# Fitting a nanobody to ribosome-binding factor A

This site on bacterial ribosome-binding factor A poses a mixed chemical problem: a charged helix lies beside a strand with exposed backbone groups and loops bearing hydrophobic side chains. A binder must cover the greasy parts while replacing the hydrogen bonds that polar groups would otherwise make with water. All structures here were modelled, so every effect on binding is a prediction rather than a measurement.

Target: MPNDFSRTDRIAEQIKRELAVLISNHVKDPRVGMVSILDVKVTKDLSQAKVYFDTLQVESHDECEKGLNRAAGFLRRELGRAIKLRLTPSLQFIYDDTELKANQLSHIIDQAVASDHHSNNTD

Starting nanobody: QLQLVESGGGLVQAGGSMRLSCAASGFSDINGMGWHRQAPGKQRELVAKIGNEITYYDDSVKGRFTISRDNTKNTVYLQMNSLKVEDTAVYYCAALVWESSRTRFYWGQGTQVTVSS

This is the structural model for those sequences.
Amino acid sequence: MPNDFSRTDRIAEQIKRELAVLISNHVKDPRVGMVSILDVKVTKDLSQAKVYFDTLQVESHDECEKGLNRAAGFLRRELGRAIKLRLTPSLQFIYDDTELKANQLSHIIDQAVASDHHSNNTD
Amino acid sequence: QLQLVESGGGLVQAGGSMRLSCAASGFSDINGMGWHRQAPGKQRELVAKIGNEITYYDDSVKGRFTISRDNTKNTVYLQMNSLKVEDTAVYYCAALVWESSRTRFYWGQGTQVTVSS
């Protein structure tokens, strides 16, 4: 296995876990409801992190994204304390539109097979 | 087995009070918990959420509802006072859980709250 991705991937995993805790425990913005952190991608120089998220309030995902990005500076500082990196990346929160695209495709499929599903995966 | 079990719902007169409970069992890494509700013909909406020291309330319930948590039992409560007919809904407990290298949402089965005039 190539190990050249393992350092940045391990840092991204650590950031993902810490952000899940920090958002749940410390973000007060009323636009931010319950948020699932799906993935974190970090630049190799650790200067920037893109944080992909989902929300239970799919209809207001734009407001949730704005609230999270407004909290990004606070979250970055808390993250730096939690994981002790020499350089803590700046954070950009991005709504994962996979559910939106899946719903559009599901509409086409529903006309063919007449099926529905929840906005969250209810496996 | 992983479960969220709501209890405490039922019928109550307007102006009355009711306390909902949600017990989480089988979860090892709960990041947060909250209450949602779904009124007839409406979408499910966040009512309240709780972290370690931070609570959030929807504006429609502020001052009337209180969310609290018993960390020793993985149980969250919703105390509902001064109930209005508009509060009639199915109330769902939700948990955000760290699992398989990401957070995942879990829902309870829901408990009906009916407020009569």

Numbering is sequential along each chain, not by an antibody scheme. Mutations always refer to the binder, whose variable loops are CDR1, CDR2 and CDR3.

## The central face and CDR2

In step 1, mutant Gly34Tyr/Lys49Leu/Leu96Phe had greatly diminished predicted binding. Originally, Gly34 in CDR1 grazed target Met34, Lys49 in CDR2 hydrogen-bonded to the backbone of target Gly33, and Leu96 in CDR3 rested against target Val35 and Ser36. The mutant could not be placed reliably. Crowding or a lost hydrogen bond could be responsible, but the three effects were inseparable.

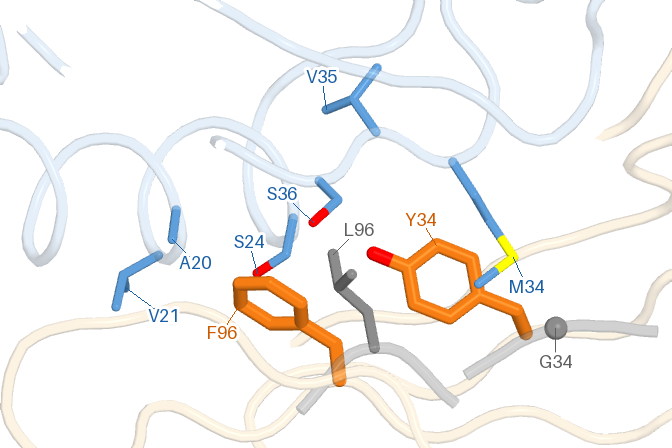
Leu96Phe and Gly34Tyr near target Met34, Val35 and Ser36, with old side chains gray, new ones orange and target residues blue. The close-ups each come from a single predicted structure, whose polar contacts are dashed; the text goes by what most predictions agree on, which may be fewer bonds.

Following Asn52Ser in step 2, the binder was expected to bind about as tightly as the starting design. This CDR2 position kept its backbone hydrogen bond to target Asn25 and exchanged packing there for another hydrogen bond. The trade seemed even, and it was not adopted.

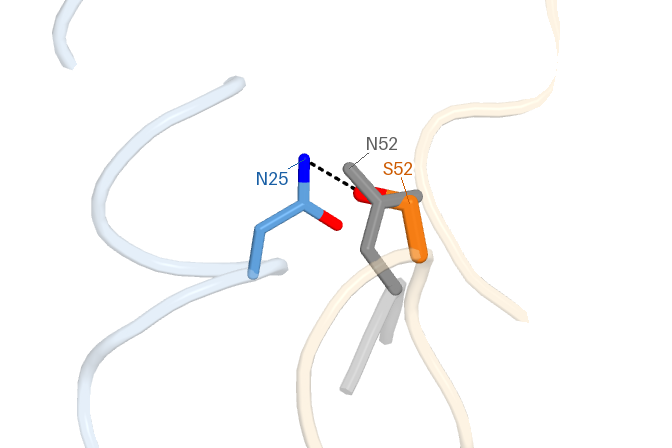
Asn52Ser beside target Asn25.

## CDR3 across the helix and strand

Step 3, Ile54Asn/Trp98Phe/Thr103Ser, was computed to rank below the starting design. Ile54 in CDR2 had touched target Asn25, His26 and Lys28. In CDR3, Trp98 had covered Lys16, Arg17 and Ala20 on the target helix, while Thr103 hydrogen-bonded to Ser36 and Ile37 on the target strand. With no dependable model of the complex, no single mutation could be blamed.

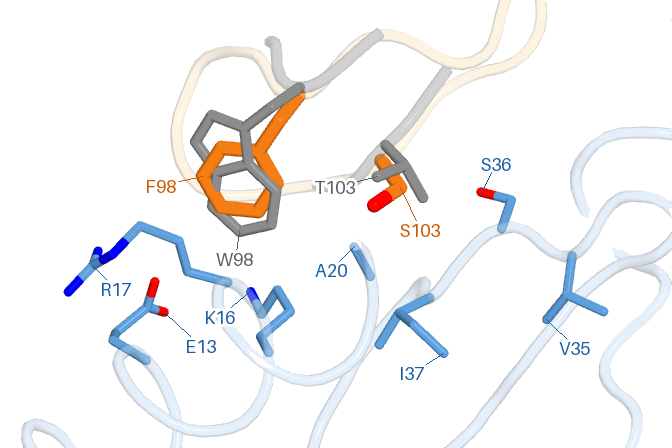
Thr103Ser and Trp98Phe near target Lys16, Arg17, Ser36 and Ile37.

In step 4, mutant Thr103Asn showed diminished predicted binding. Asparagine kept the backbone hydrogen bond to target Ser36 and lay against target Ala20 and Ser36, but lost threonine's other hydrogen bonds to the strand. Binder Ser101 also lost its bond to target Glu13, suggesting that the disturbance spread along the loop.

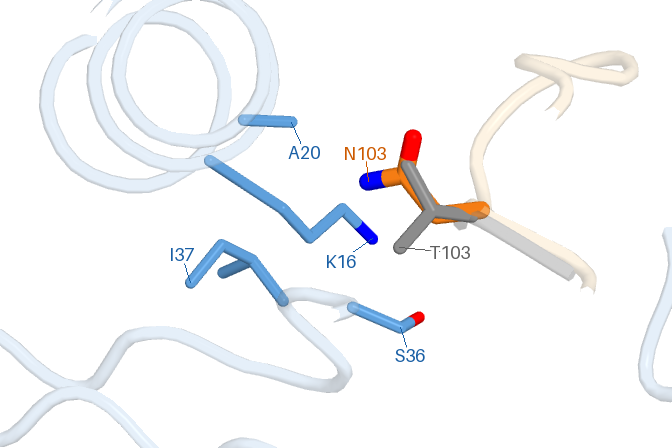
Thr103Asn near target Ala20, Ser36 and Ile37, with the old binder laid onto the new pose.

Following Phe105Leu in step 5, the binder was predicted to bind less tightly. The ring had spanned target Met34, Val35, Ser36, Thr55 and Leu56, whereas leucine reached only Met34 and Leu56. Hydrophobic character apparently could not replace the ring's breadth.

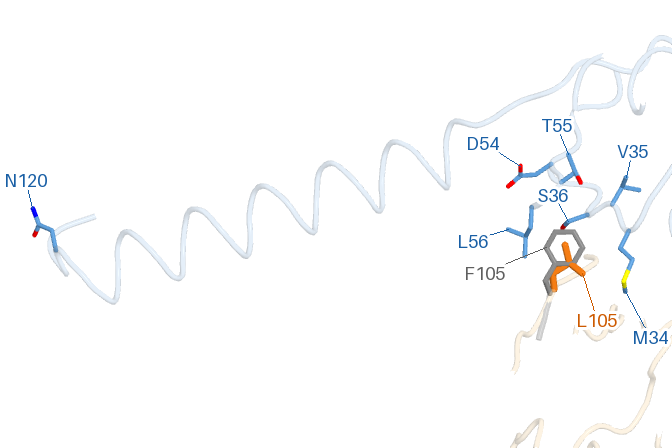
Phe105Leu among target Met34, Val35, Ser36, Thr55 and Leu56.

Modelling placed step 6, Thr103Ser alone, below the starting design. Serine keeps threonine's hydroxyl and made the same hydrogen bonds, so the contacts did not explain the loss. Threonine's methyl group may have helped hold the local shape.

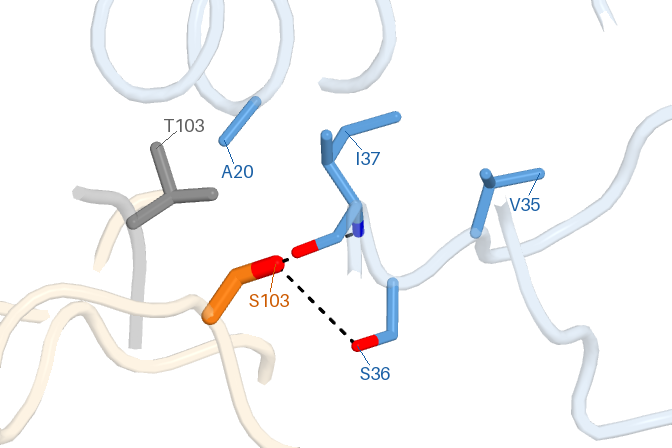
Thr103Ser beside target Ser36 and Ile37.

In step 7, mutant Trp98Glu had sharply diminished predicted binding, and no trustworthy pose emerged. An acid might seem suited to target Lys16 and Arg17, but those residues also have long hydrocarbon stems. Covering them and target Ala20 with a broad ring probably mattered more than matching charge.

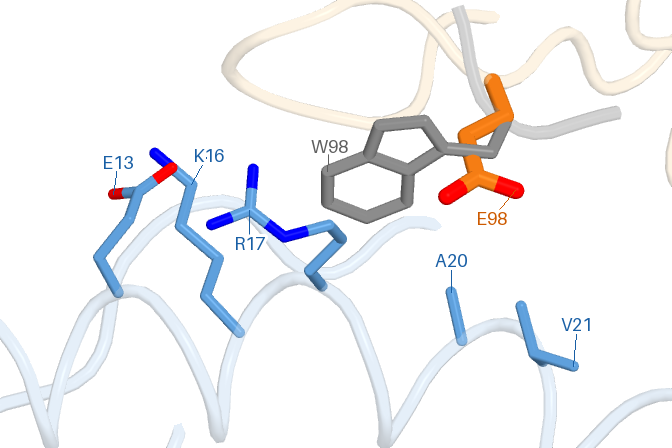
Trp98Glu facing target Lys16, Arg17 and Ala20.

Following Arg102Ser in step 8, binding was expected to weaken. Both side chains only brushed the target around Ile37 and Leu38. Elsewhere the binder gained some packing, but its Ser101 lost the hydrogen bond to target Glu13, so the cost may have been indirect.

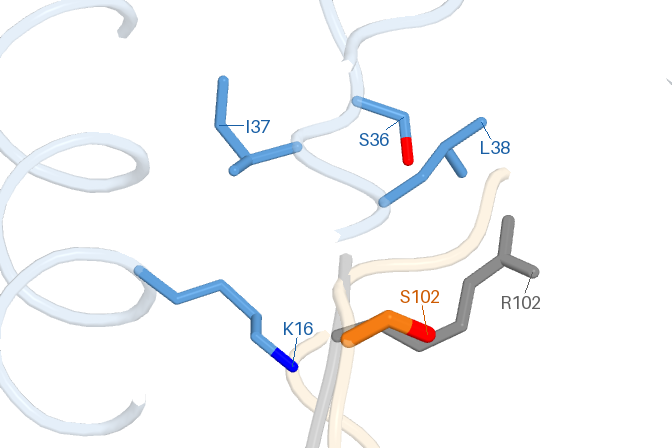
Arg102Ser near target Ser36, Ile37 and Leu38.

Step 9, Phe105Tyr, was computed to fall far below the starting design, which remained the best design so far. Tyrosine adds only a hydroxyl, yet the binding arrangement became uncertain. The patch around target Met34 and Leu56 may offer that group neither room nor a partner.

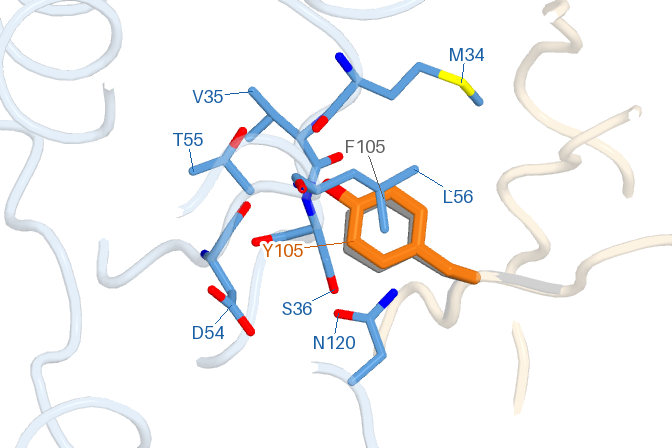
Phe105Tyr laid onto the earlier design's pose, near target Met34, Thr55 and Leu56.

## CDR2 at the loop after the helix

In step 10, mutant Tyr56Ile showed enhanced predicted binding and became the best design so far. Tyrosine had rested on target Pro30, while isoleucine engaged both Pro30 and Lys28. A compact, branched side chain apparently fitted this loop better. Ile56 was carried forward.

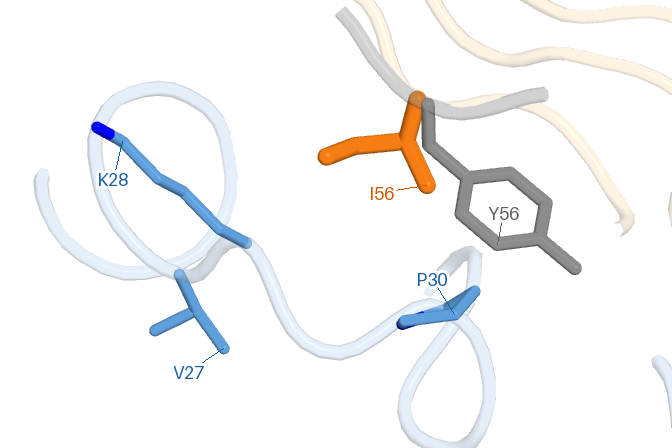
Tyr56Ile beside target Val27, Lys28 and Pro30.

## CDR1 and CDR3 together

Following Asn31Asp/Thr103Asn/Phe105Leu in step 11, the binder was predicted to bind less tightly than the Ile56 design. In CDR1, position 31 exchanged a backbone hydrogen bond to target Ser24 for a salt bridge with target Arg17. However, Asn103 lacked the hydrogen bonds to target Ser36, and Leu105 missed target Asp54 and Leu56. These losses plausibly outweighed the new charge pair.

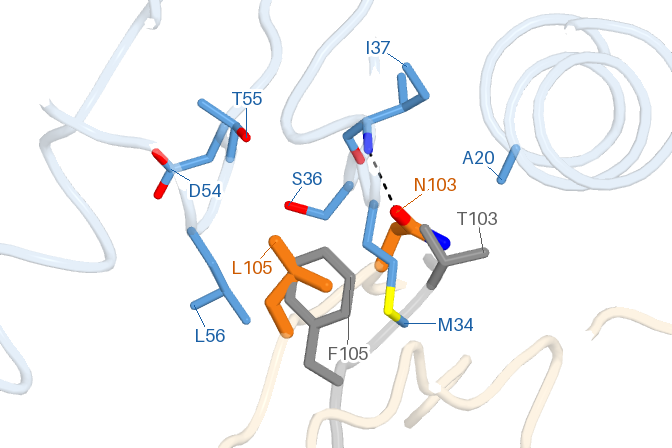
Phe105Leu and Thr103Asn near target Met34, Ser36, Ile37 and Leu56.

Modelling placed step 12, Arg104Tyr, level with the best design so far, and it was not kept. Either side chain only skimmed target Ser36, consistent with a peripheral position that tolerates different chemistry.

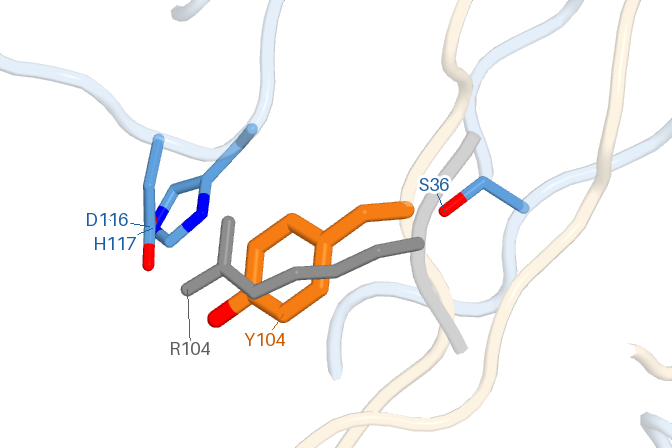
Arg104Tyr with target Ser36, Asp116 and His117.

In step 13, mutant Trp98Glu/Arg102Leu/Thr103Ser had greatly diminished predicted binding and no settled pose. It removed the ring from the target helix and trimmed the side chain at the strand. Both changes had been unfavorable alone, and the contribution of Leu102 remained unknown.

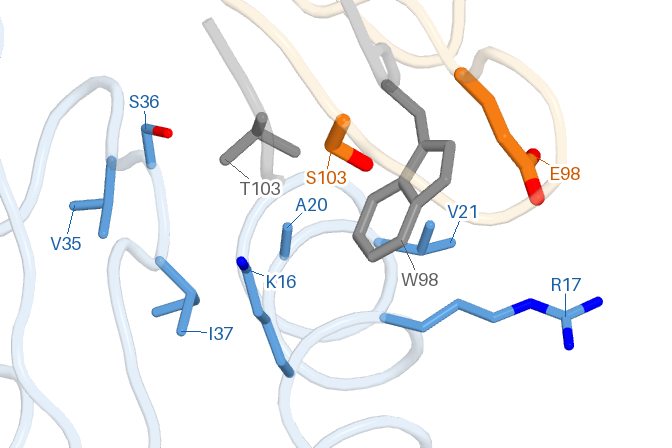
Thr103Ser and Trp98Glu near target Lys16, Arg17, Ser36 and Ile37.

Following Asn31Asp/Thr103Asn/Arg104Tyr in step 14, the binder was expected to bind more tightly, and all three mutations were carried forward. Asp31 again paired with target Arg17. This time, with Phe105 still present, Asn103 reproduced threonine's hydrogen bonds to target Ser36 and Ile37. The salt bridge may therefore have come at little cost, although no variant isolated it. A mutation that hurt alone could thus belong to a better combination.

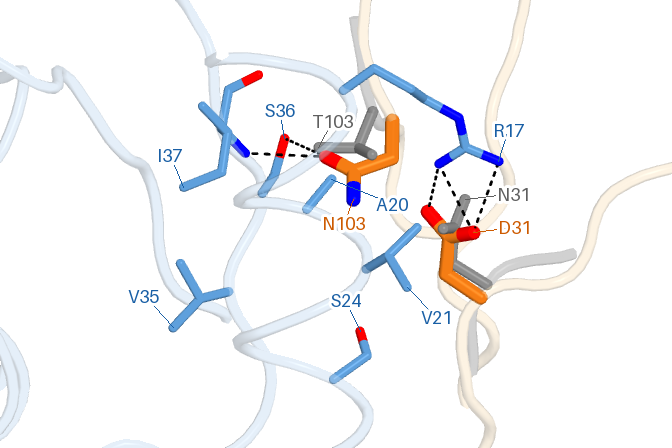
Thr103Asn and Asn31Asp near target Arg17, Ser24, Ser36 and Ile37.

## The helix end and the hydrophobic patch

Step 15, Met33Glu/Gly51Tyr/Ala94Pro, was computed to rank above the best design so far and replaced it. Where Gly51 in CDR2 had scarcely reached the helix, tyrosine lay against target Val21, Ser24 and Asn25. Pro94 in CDR3 kept contact with target Met34 and added Leu56, while position 33 stayed marginal. Binder Arg102 also gained a salt bridge with target Glu99. Filling unused space is a plausible explanation, but the credit belongs to the set.

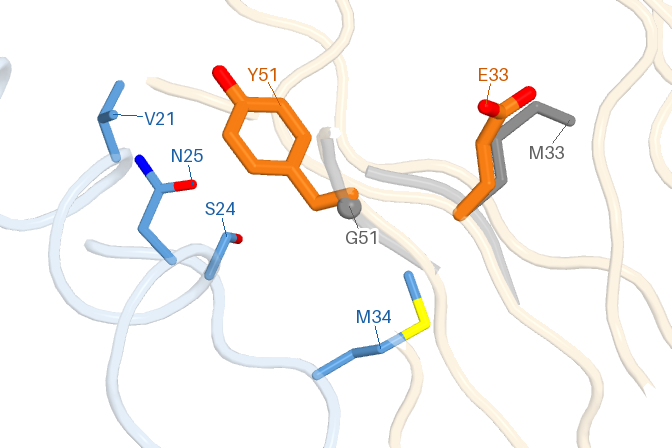
Gly51Tyr and Met33Glu near target Val21, Ser24, Asn25 and Met34, with the old binder laid onto the new pose.

In step 16, mutant Gly32Lys/Phe105Tyr/Tyr106Asn showed severely diminished predicted binding and could not be positioned with confidence. Gly32 had only grazed target Ser24 and Met34, and Tyr106 had made no lasting contact. Phe105Tyr was the natural suspect after step 9, though the other mutations may have altered loop shape.

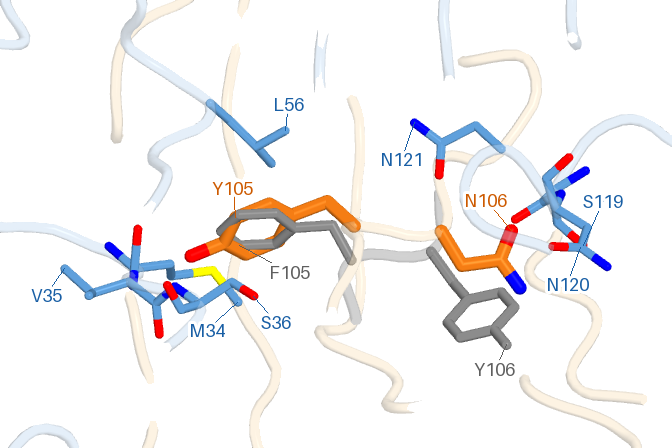
Phe105Tyr and Tyr106Asn laid onto the earlier design's pose, near target Met34, Ser36 and Leu56.

Following Tyr51Gln/Pro94Val/Trp98Gln in step 17, the binder was predicted to bind far less tightly. Two rings on the target helix became flexible amides, and the proline against target Met34 and Leu56 was replaced. Lost packing was a likely cause, but there was no reliable structure to confirm it.

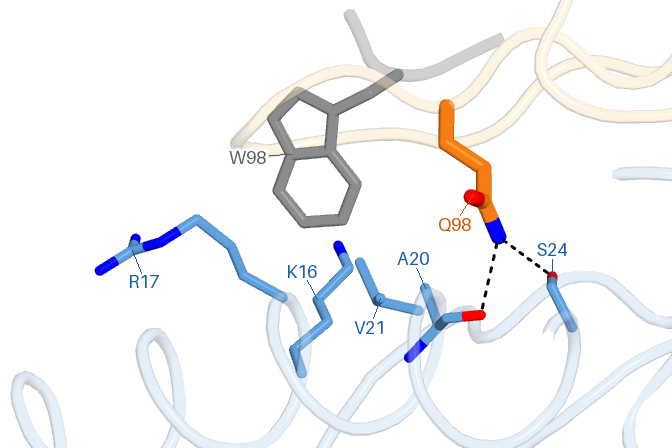
Trp98Gln facing target Lys16, Arg17 and Ala20.

## Polar contacts on the helix and strand

Modelling placed step 18, Asp31Gly/Ile54Val/Tyr106Asn, far below the best design so far, with no convincing pose. Glycine removed the carboxylate that paired with target Arg17, and valine shortened a side chain touching target Asn25. Either could have mattered, as could an indirect effect from position 106.

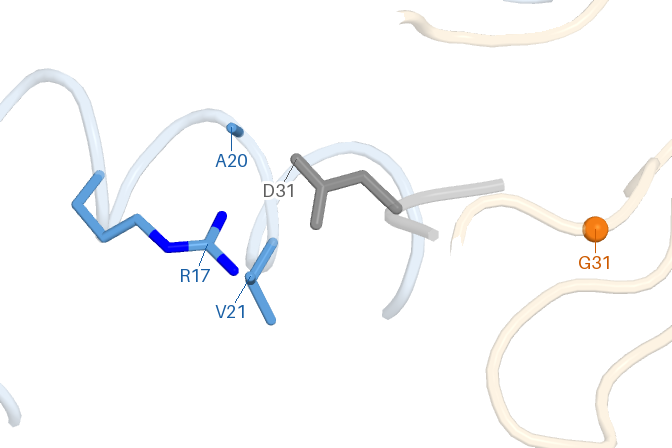
Asp31Gly laid onto the earlier design's pose, near target Arg17, Ala20 and Val21.

In step 19, mutant Asn103Ile had greatly diminished predicted binding, and its placement was uncertain. Asparagine had hydrogen-bonded to target Ser36 and the backbone of Ile37. An isoleucine side chain cannot do this, so it probably left polar groups on the strand without partners.

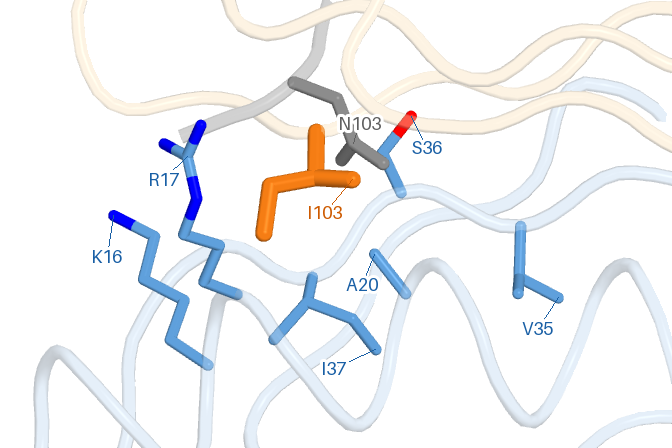
Asn103Ile beside target Ala20, Ser36 and Ile37.

## The whole interface

The best design overall came from step 15 and was predicted to bind far better than the start. It carried Asn31Asp/Met33Glu/Gly51Tyr/Tyr56Ile/Ala94Pro/Thr103Asn/Arg104Tyr, and its interface was modelled with confidence.

Final nanobody: QLQLVESGGGLVQAGGSMRLSCAASGFSDIDGEGWHRQAPGKQRELVAKIYNEITIYDDSVKGRFTISRDNTKNTVYLQMNSLKVEDTAVYYCPALVWESSRNYFYWGQGTQVTVSS

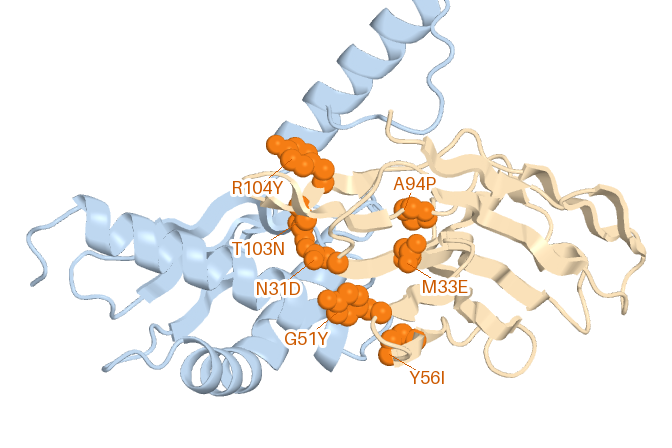
The final complex, with the target pale blue, the binder pale orange and side chains that differ from the start as orange spheres.

The predictions favor two aromatic anchors on the binder: Trp98 across target Lys16, Arg17 and Ala20, and Phe105 on the patch around target Met34 and Leu56. Between them, binder position 103 needs a polar side chain that hydrogen-bonds to the strand, either threonine or, in a suitable context, asparagine. Around this core, they favor Ile56 against target Lys28 and Pro30, and arginine over serine at binder position 102. Asp31 facing target Arg17, Tyr51 on the helix and Pro94 on the hydrophobic patch are supported only in combination.

The predictions argue against an acid at binder position 98, leucine or tyrosine at 105, and serine or isoleucine at 103. They favor adding contacts around the edges while keeping both anchors and the strand's hydrogen bonds intact.